Side-chain swaps in a nanobody against an XRE family regulator

The target was a bacterial transcriptional regulator of the XRE family, or possibly one domain of it. Its binding site spanned helices and adjoining loops, combining a hydrophobic patch with exposed backbone and charged side chains.

Target sequence: MHDYDIRSKIGLRIKELRAERGVSQEEFANLIGMSRSYFGEVETGKRNVAAVNLEKIAKGLGVSLAEFFDSEFFGE

Starting nanobody: QVQLQESGGGLVQAGGSLRLSCAASGRDLSITFAGWYRQAPGKERELVATIMAEDKTLYADSVRGRFTIARDNAKNTVYLQMNSLNPEDTAVYYCNAFVRAGGSYRTTKYWGQGTQVTVSS

This is the structural model for those sequences.
């Protein structure tokens, strides 16, 4: 697991939370007003998400940033 | 302990309307994300409608324009107004809600037990 960088961990966490809520990647990006290509790259770990955009994603998922990062993905 | 209580299902004639309710029981709660799902016999459970932050909503194509999801935060209740019902809407409807309780920053996912909606022709 040491090969996962922070971009990949963030993307995996977003995917996990979105899947629990039953909303497709395209539907979610549209609902929060984010480019579908940008959101797709964030979720696959190919883009270093800007902090403001991460906050927008977390708000759309209905979680605080504290809950967003409260995952074993980010544990040491 | 949080529980979701669904109500409002039943038998209705085609063209009719029903309003489903999903109430979260408990003190100091907020619903941060919620949706309605339905499952017809022999089919997979499907998302019908979602309500999220700032009351932004999403609908399945099959119900768009006929169903409306809404939330009353004072009552911790999510509603599904179903208009122009047809027999294809017949299913067990399930409420799904992510609820933050007390001073916690965490949300917990809850499902209702389901309410039957039957639309006769």
């Amino acid at each position: 697991m040491h090969d996962y960088d922070i971009r990949s961990k963030i993307g995996l966490r977003i995917k996990e939370l979105r899947a629990e809520r039953g909303v497709s990647q395209e539907e979610f990006a549209n609902l929060i007003g984010m480019s579908r290509s940008y959101f797709g790259e964030v979720e696959t770990g190919k883009r270093n998400v800007a902090a403001v955009n991460l906050e927008k994603i977390a708000k759309g998922l209905g979680v605080s940033l504290a809950e967003f990062f409260d995952s074993e993905f980010f544990g040491e | 302990q949080v529980q979701l209580q669904e109500s409002g299902g039943g038998l209705v004639q085609a063209g009719g309307s029903l309003r489903l309710s999903c109430a979260a029981s408990g003190r100091d709660l907020s619903i941060t994300f919620a949706g309605w799902y339905r499952q017809a016999p022999g089919k997979e459970r499907e998302l019908v409608a979602t309500i999220m932050a700032e009351d932004k909503t999403l609908y399945a194509d099959s119900v768009r324009g006929r169903f409306t999801i809404a939330r009353d935060n004072a009552k911790n209740t999510v509603y599904l107004q179903m208009n122009s019902l047809n027999p294809e809407d017949t299913a067990v409807y399930y409420c799904n809600a992510f609820v933050r309780a007390g001073g916690s920053y965490r949300t917990t996912k809850y499902w209702g037990q389901g309410t039957q909606v039957t639309v006769s022709s």

The nanobody's CDR1 and CDR2 loops lay around target L31 and K59 to G62, while CDR3 reached target E20, R21, E67 and D70. All structures and binding changes were computed from predicted interfaces rather than measured. Each trial made two swaps in the incumbent, the best nanobody so far, and was compared with it.

1. L58P and Y105E replaced a leucine resting on target E27 and L31, and a tyrosine that covered target A66, E67 and D70 and hydrogen-bonded to D70. The pair was predicted to be deleterious. Proline kept the leucine's partners, while glutamate bonded only to target S64. An added acid probably suited this acidic patch poorly.

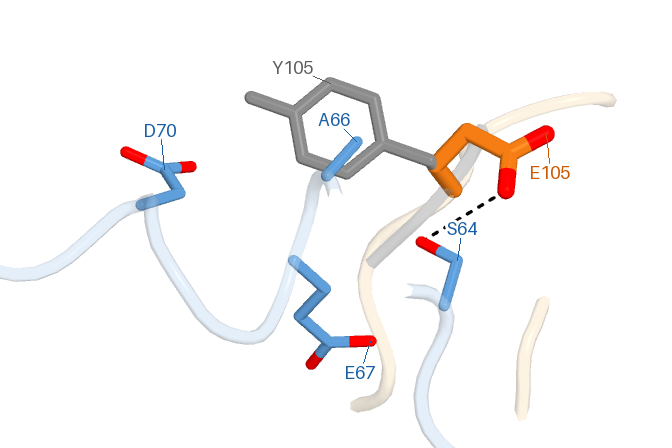
Y105E is shown with target S64, A66, E67 and D70 (old side chain gray, new orange, target blue). Here and below, any dashes link polar atoms that lie close in one sampled model; the text follows the consensus of the predictions, so the two can differ.

2. L58Y and Y105T changed the same residues, on target E27 and L31 and on the acidic patch. This variant was predicted to bind far worse. The new tyrosine retained the leucine's contacts, but threonine only grazed target S64 and E67, apparently too short to replace the ring.

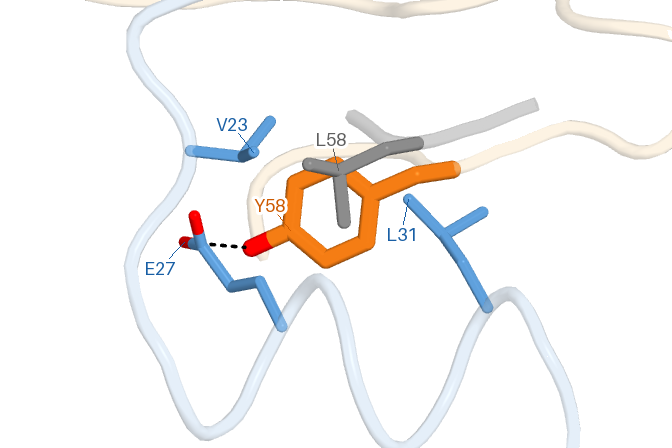
L58Y is shown with target V23, E27 and L31.

3. A53I enlarged an alanine touching target K59, and F98L removed a ring lying against target E20 and R21. The prediction was strongly deleterious. No reliable binding pose emerged, so contacts could not explain the loss.

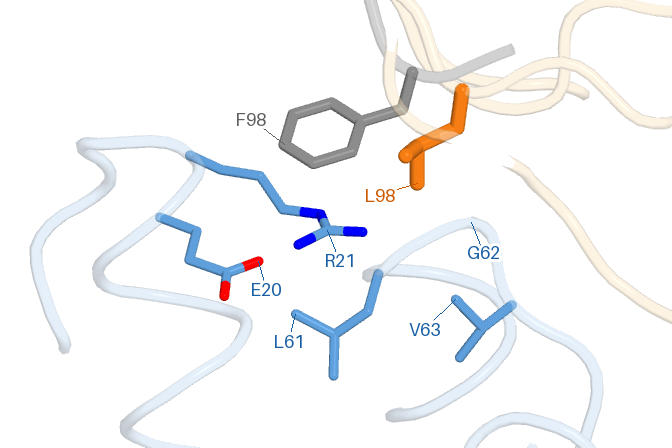
F98L appears with target E20, R21 and L61 to V63.

4. L58H and Y105I again replaced the leucine on target E27 and L31 and the tyrosine bonded to target D70. Predicted binding worsened. Histidine added a hydrogen bond to E27, while isoleucine merely touched D70. Losing the tyrosine's broad contact may have outweighed the new bond.

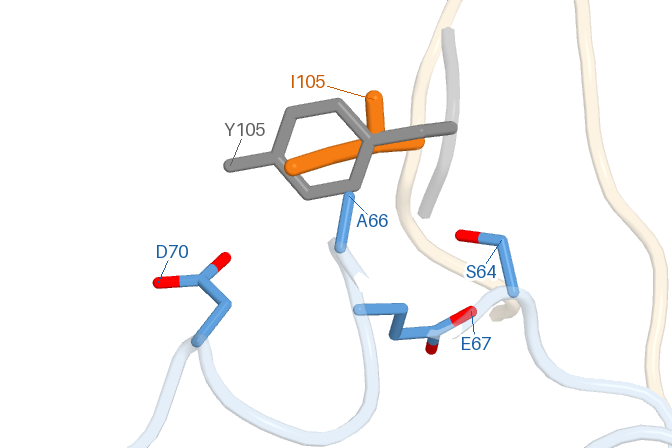
Y105I appears with target S64, A66, E67 and D70.

5. A53E and K56N replaced the alanine against target K59 and a lysine that only brushed target L31. The pair was predicted to be beneficial and entered the incumbent. Asparagine rested on L31 and hydrogen-bonded to its backbone, plausibly because a short amide fitted there better. The new glutamate found no steady partner, and binder E54 lost its salt bridge to target K59. Neither swap was tested alone.

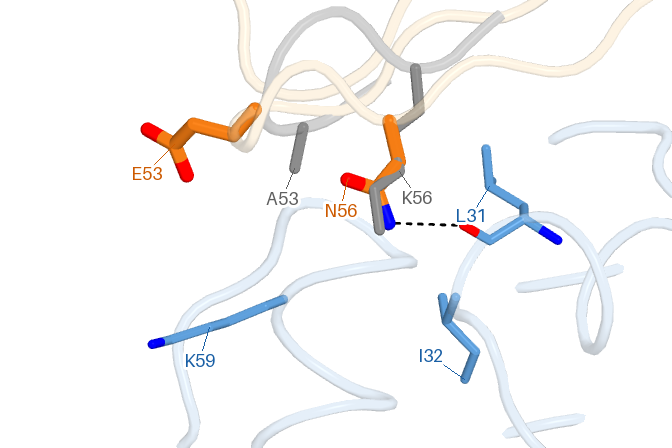
K56N and A53E are shown with target L31, I32 and K59.

6. T32S trimmed a CDR1 threonine that touched target G62 and bonded to its backbone, while L58F enlarged the leucine beside target E27. The design was predicted to bind far worse and could not be placed confidently. Either the missing methyl or the bulkier ring might have spoiled the fit.

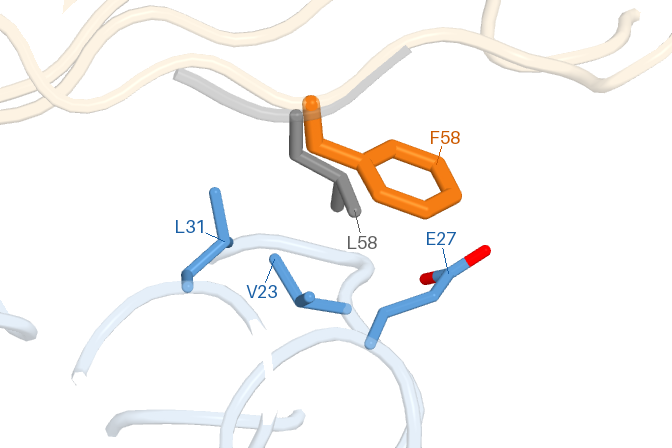
L58F is shown with target V23, E27 and L31.

7. F33Y added a hydroxyl to a CDR1 ring on target R21 and L61, and K109Q neutralized a lysine against target E20. The effect was predicted to be neutral, so the incumbent stayed. Tyrosine also reached target G60, glutamine bonded to the E20 backbone, and binder E54 regained its salt bridge. Losing a positive charge near E20 perhaps offset these gains.

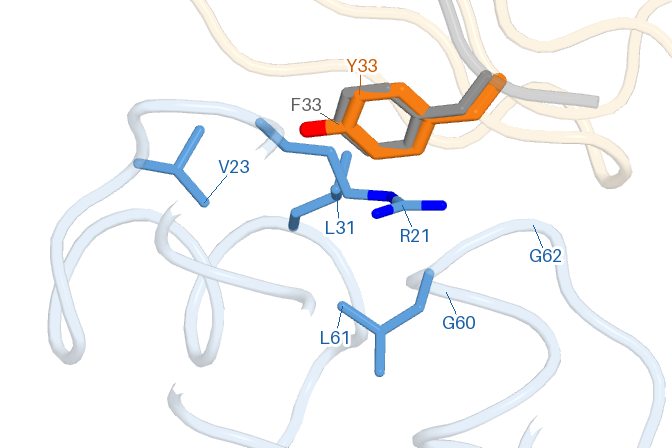
F33Y appears with target R21, V23, L31 and G60 to G62.

8. L58N and K109Y replaced the leucine on target E27 and the lysine on target E20. Together they were predicted to be strongly deleterious. Without a dependable pose, the cause remained unclear.

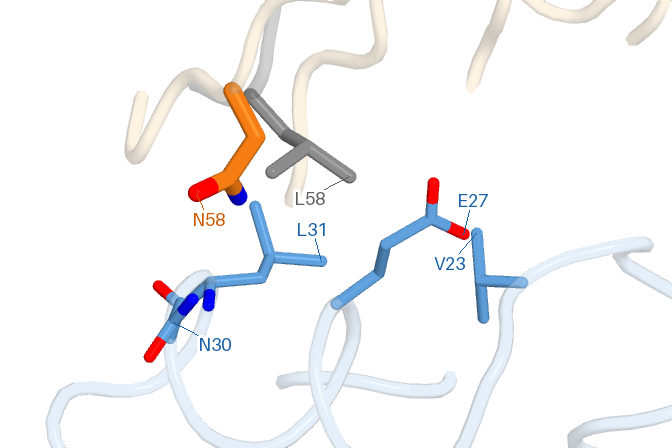
L58N, overlaid on the earlier pose, is shown with target V23, E27, N30 and L31.

9. T50I changed a threonine grazing target V23 and L31, and T107H changed one whose backbone and side chain both bonded to target E67. Predicted binding was far worse. Isoleucine remained peripheral, while histidine kept both bonds and added one to the target G62 backbone. Binder N56 lost its packing against L31, but the contacts did not explain so large a drop.

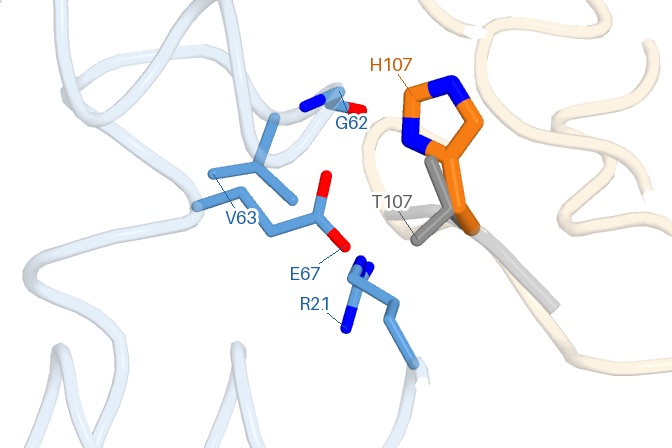
T107H is shown with target R21, G62, V63 and E67.

10. L29I altered a CDR1 leucine with no steady target contact, and M52I a CDR2 methionine lying on target L31 and G60. The variant was predicted to bind better and became the incumbent. Its contacts were unchanged. A stiffer, branched side chain may have suited the hydrophobic patch, or L29I may have steadied its loop.

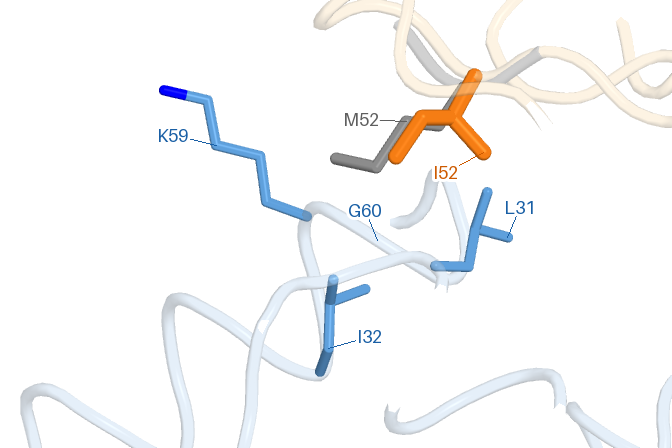
M52I appears with target L31, I32, K59 and G60.

11. T32D and R100D replaced the threonine bonded to target G62 and an arginine skimming target G62 to S64. The swaps were predicted to be strongly deleterious, and no trustworthy pose was found. Added negative charge was probably unwelcome near backbone carbonyls and acidic side chains.

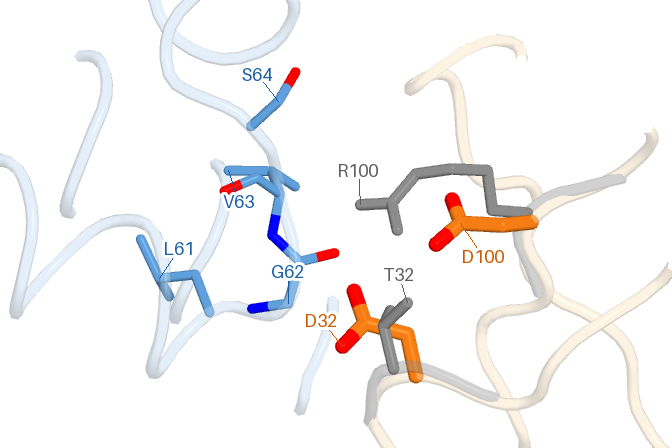
T32D and R100D, overlaid on the earlier pose, appear with target L61 to S64.

12. E54D shortened a glutamate resting on target K59, and R106S removed an arginine salt-bridged to target D70. The result was predicted to bind worse. Aspartate formed a salt bridge with K59, while serine scarcely reached target E67. The lost bridge may have mattered more than the new one.

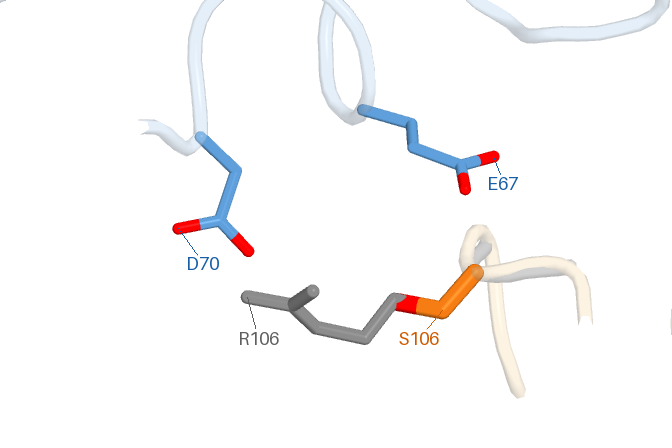
R106S is shown with target E67 and D70.

13. T32N and T107Y replaced the threonines hydrogen-bonded to target G62 and E67, respectively. Binding was predicted to be far worse, and the pose was uncertain. Both positions may have needed compact side chains.

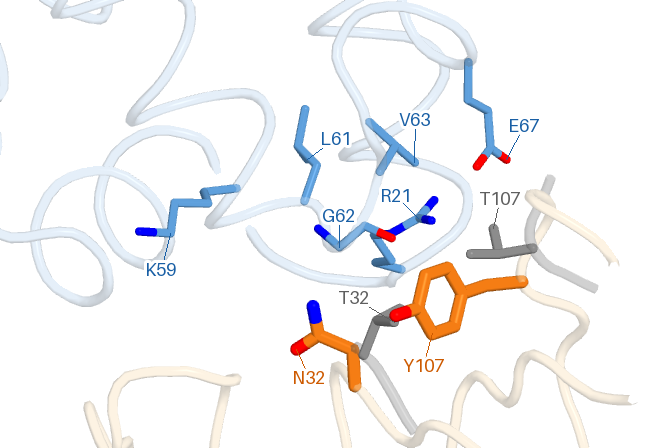
T107Y and T32N appear with target R21, K59, L61 to V63 and E67.

14. T50D put an acid where threonine grazed target V23 and L31, and Y105F removed the hydroxyl bonded to target D70. This pair was predicted to be strongly deleterious, with no reliable pose. A charge beside hydrophobic residues and the missing hydroxyl were both plausible causes.

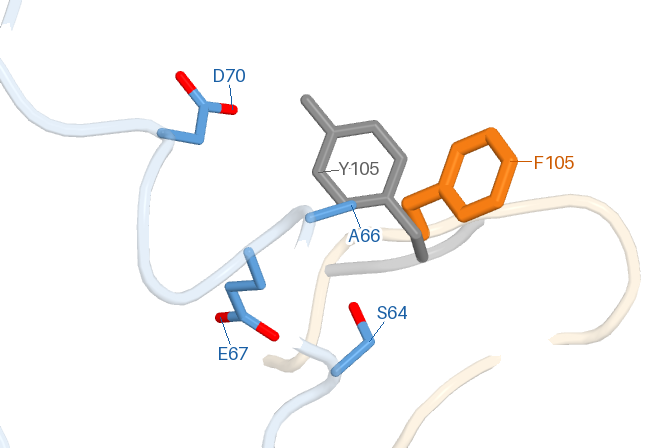
Y105F, overlaid on the earlier pose, is shown with target S64, A66, E67 and D70.

15. F33Y again modified the ring on target R21 and L61, now alongside D55G, at a CDR2 aspartate without steady target contact. The combination was predicted to be beneficial and was carried forward. Tyrosine added target G60, while glycine gained no partner. Since F33Y had belonged to a neutral pair in trial 7, glycine may have helped by easing the loop's turn, or K109Q may have masked a benefit earlier.

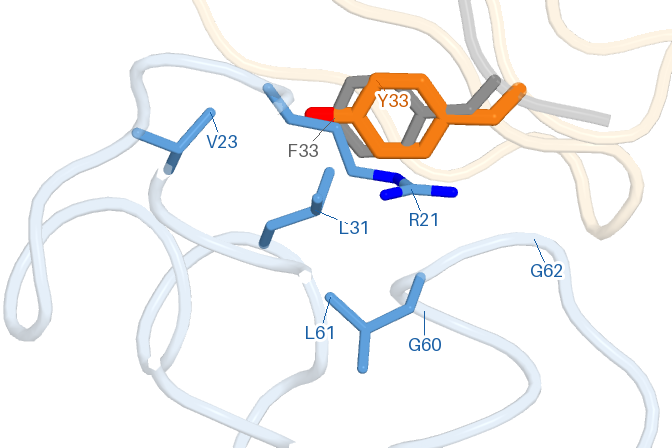
F33Y is shown with target R21, V23, L31 and G60 to G62.

16. E54S and R106G removed the glutamate against target K59 and the arginine paired with target D70. The nanobody was predicted to bind far worse, and its placement was unreliable. As in trial 12, losing the arginine's salt bridge probably contributed, and glycine may also have loosened CDR3.

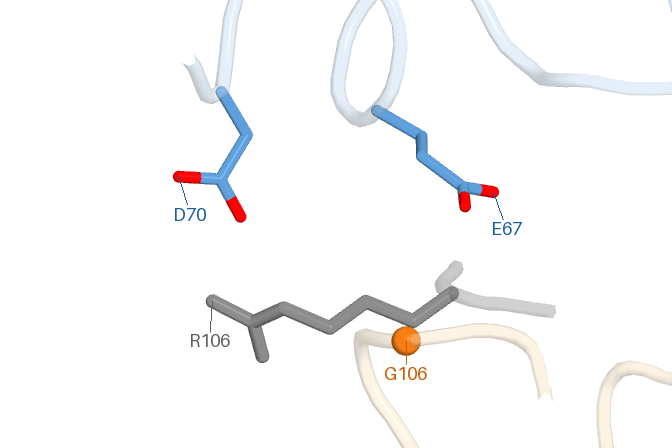
R106G, overlaid on the earlier pose, appears with target E67 and D70.

17. F98W enlarged the ring on target E20 and R21, while Y105L replaced the tyrosine that touched target A66 and E67 and bonded to S64 and D70. The prediction was deleterious. Tryptophan kept both partners, but leucine only brushed S64 and E67, making Y105L the likelier cause.

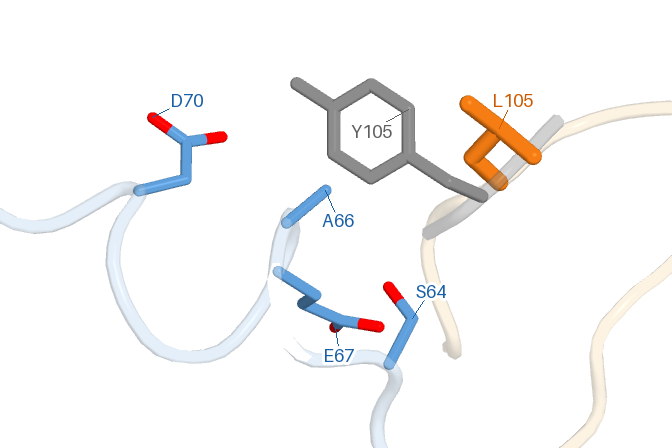
Y105L is shown with target S64, A66, E67 and D70.

18. E54F and F98S replaced the glutamate on target K59 and the ring on target E20 and R21. Predicted binding fell sharply. The new phenylalanine lay against target K56 and K59, but serine lost both of the old ring's partners. Binder Y33 and Y105 also shed contacts, suggesting that F98 had supported the surrounding interface.

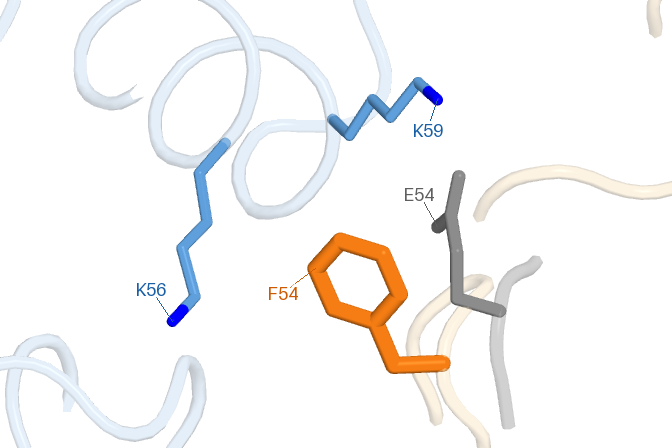
E54F appears with target K56 and K59.

The best design came from trial 15. It carried L29I, F33Y, M52I, A53E, D55G and K56N, had a confidently modelled interface, and was predicted to bind far better than the start.

Final nanobody: QVQLQESGGGLVQAGGSLRLSCAASGRDISITYAGWYRQAPGKERELVATIIEEGNTLYADSVRGRFTIARDNAKNTVYLQMNSLNPEDTAVYYCNAFVRAGGSYRTTKYWGQGTQVTVSS

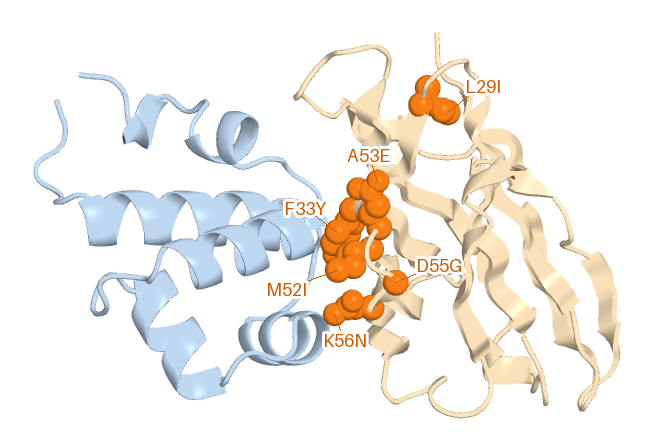
The final complex is shown with the target pale blue, the binder pale orange and the changed side chains as orange spheres.

The predictions favored preserving the binder's CDR3 contacts: aromatic F98 against target E20 and R21, the ring and hydroxyl of Y105 on the acidic helix, positive R106 opposite target D70, and compact T107 bonded to target E67. They also favored keeping binder T32 on the target G62 backbone and aliphatic L58 beside target E27 and L31. Predicted gains came in CDR1 and CDR2, with Y33 and branched I52 near target G60, an amide at 56 for the target L31 backbone, and accompanying swaps that made no steady contact. Because all swaps came in pairs, these preferences were inferences. The predictions argued against shrinking the CDR3 anchors, replacing binder T32 or L58, and adding acids near the target's acidic or hydrophobic patches.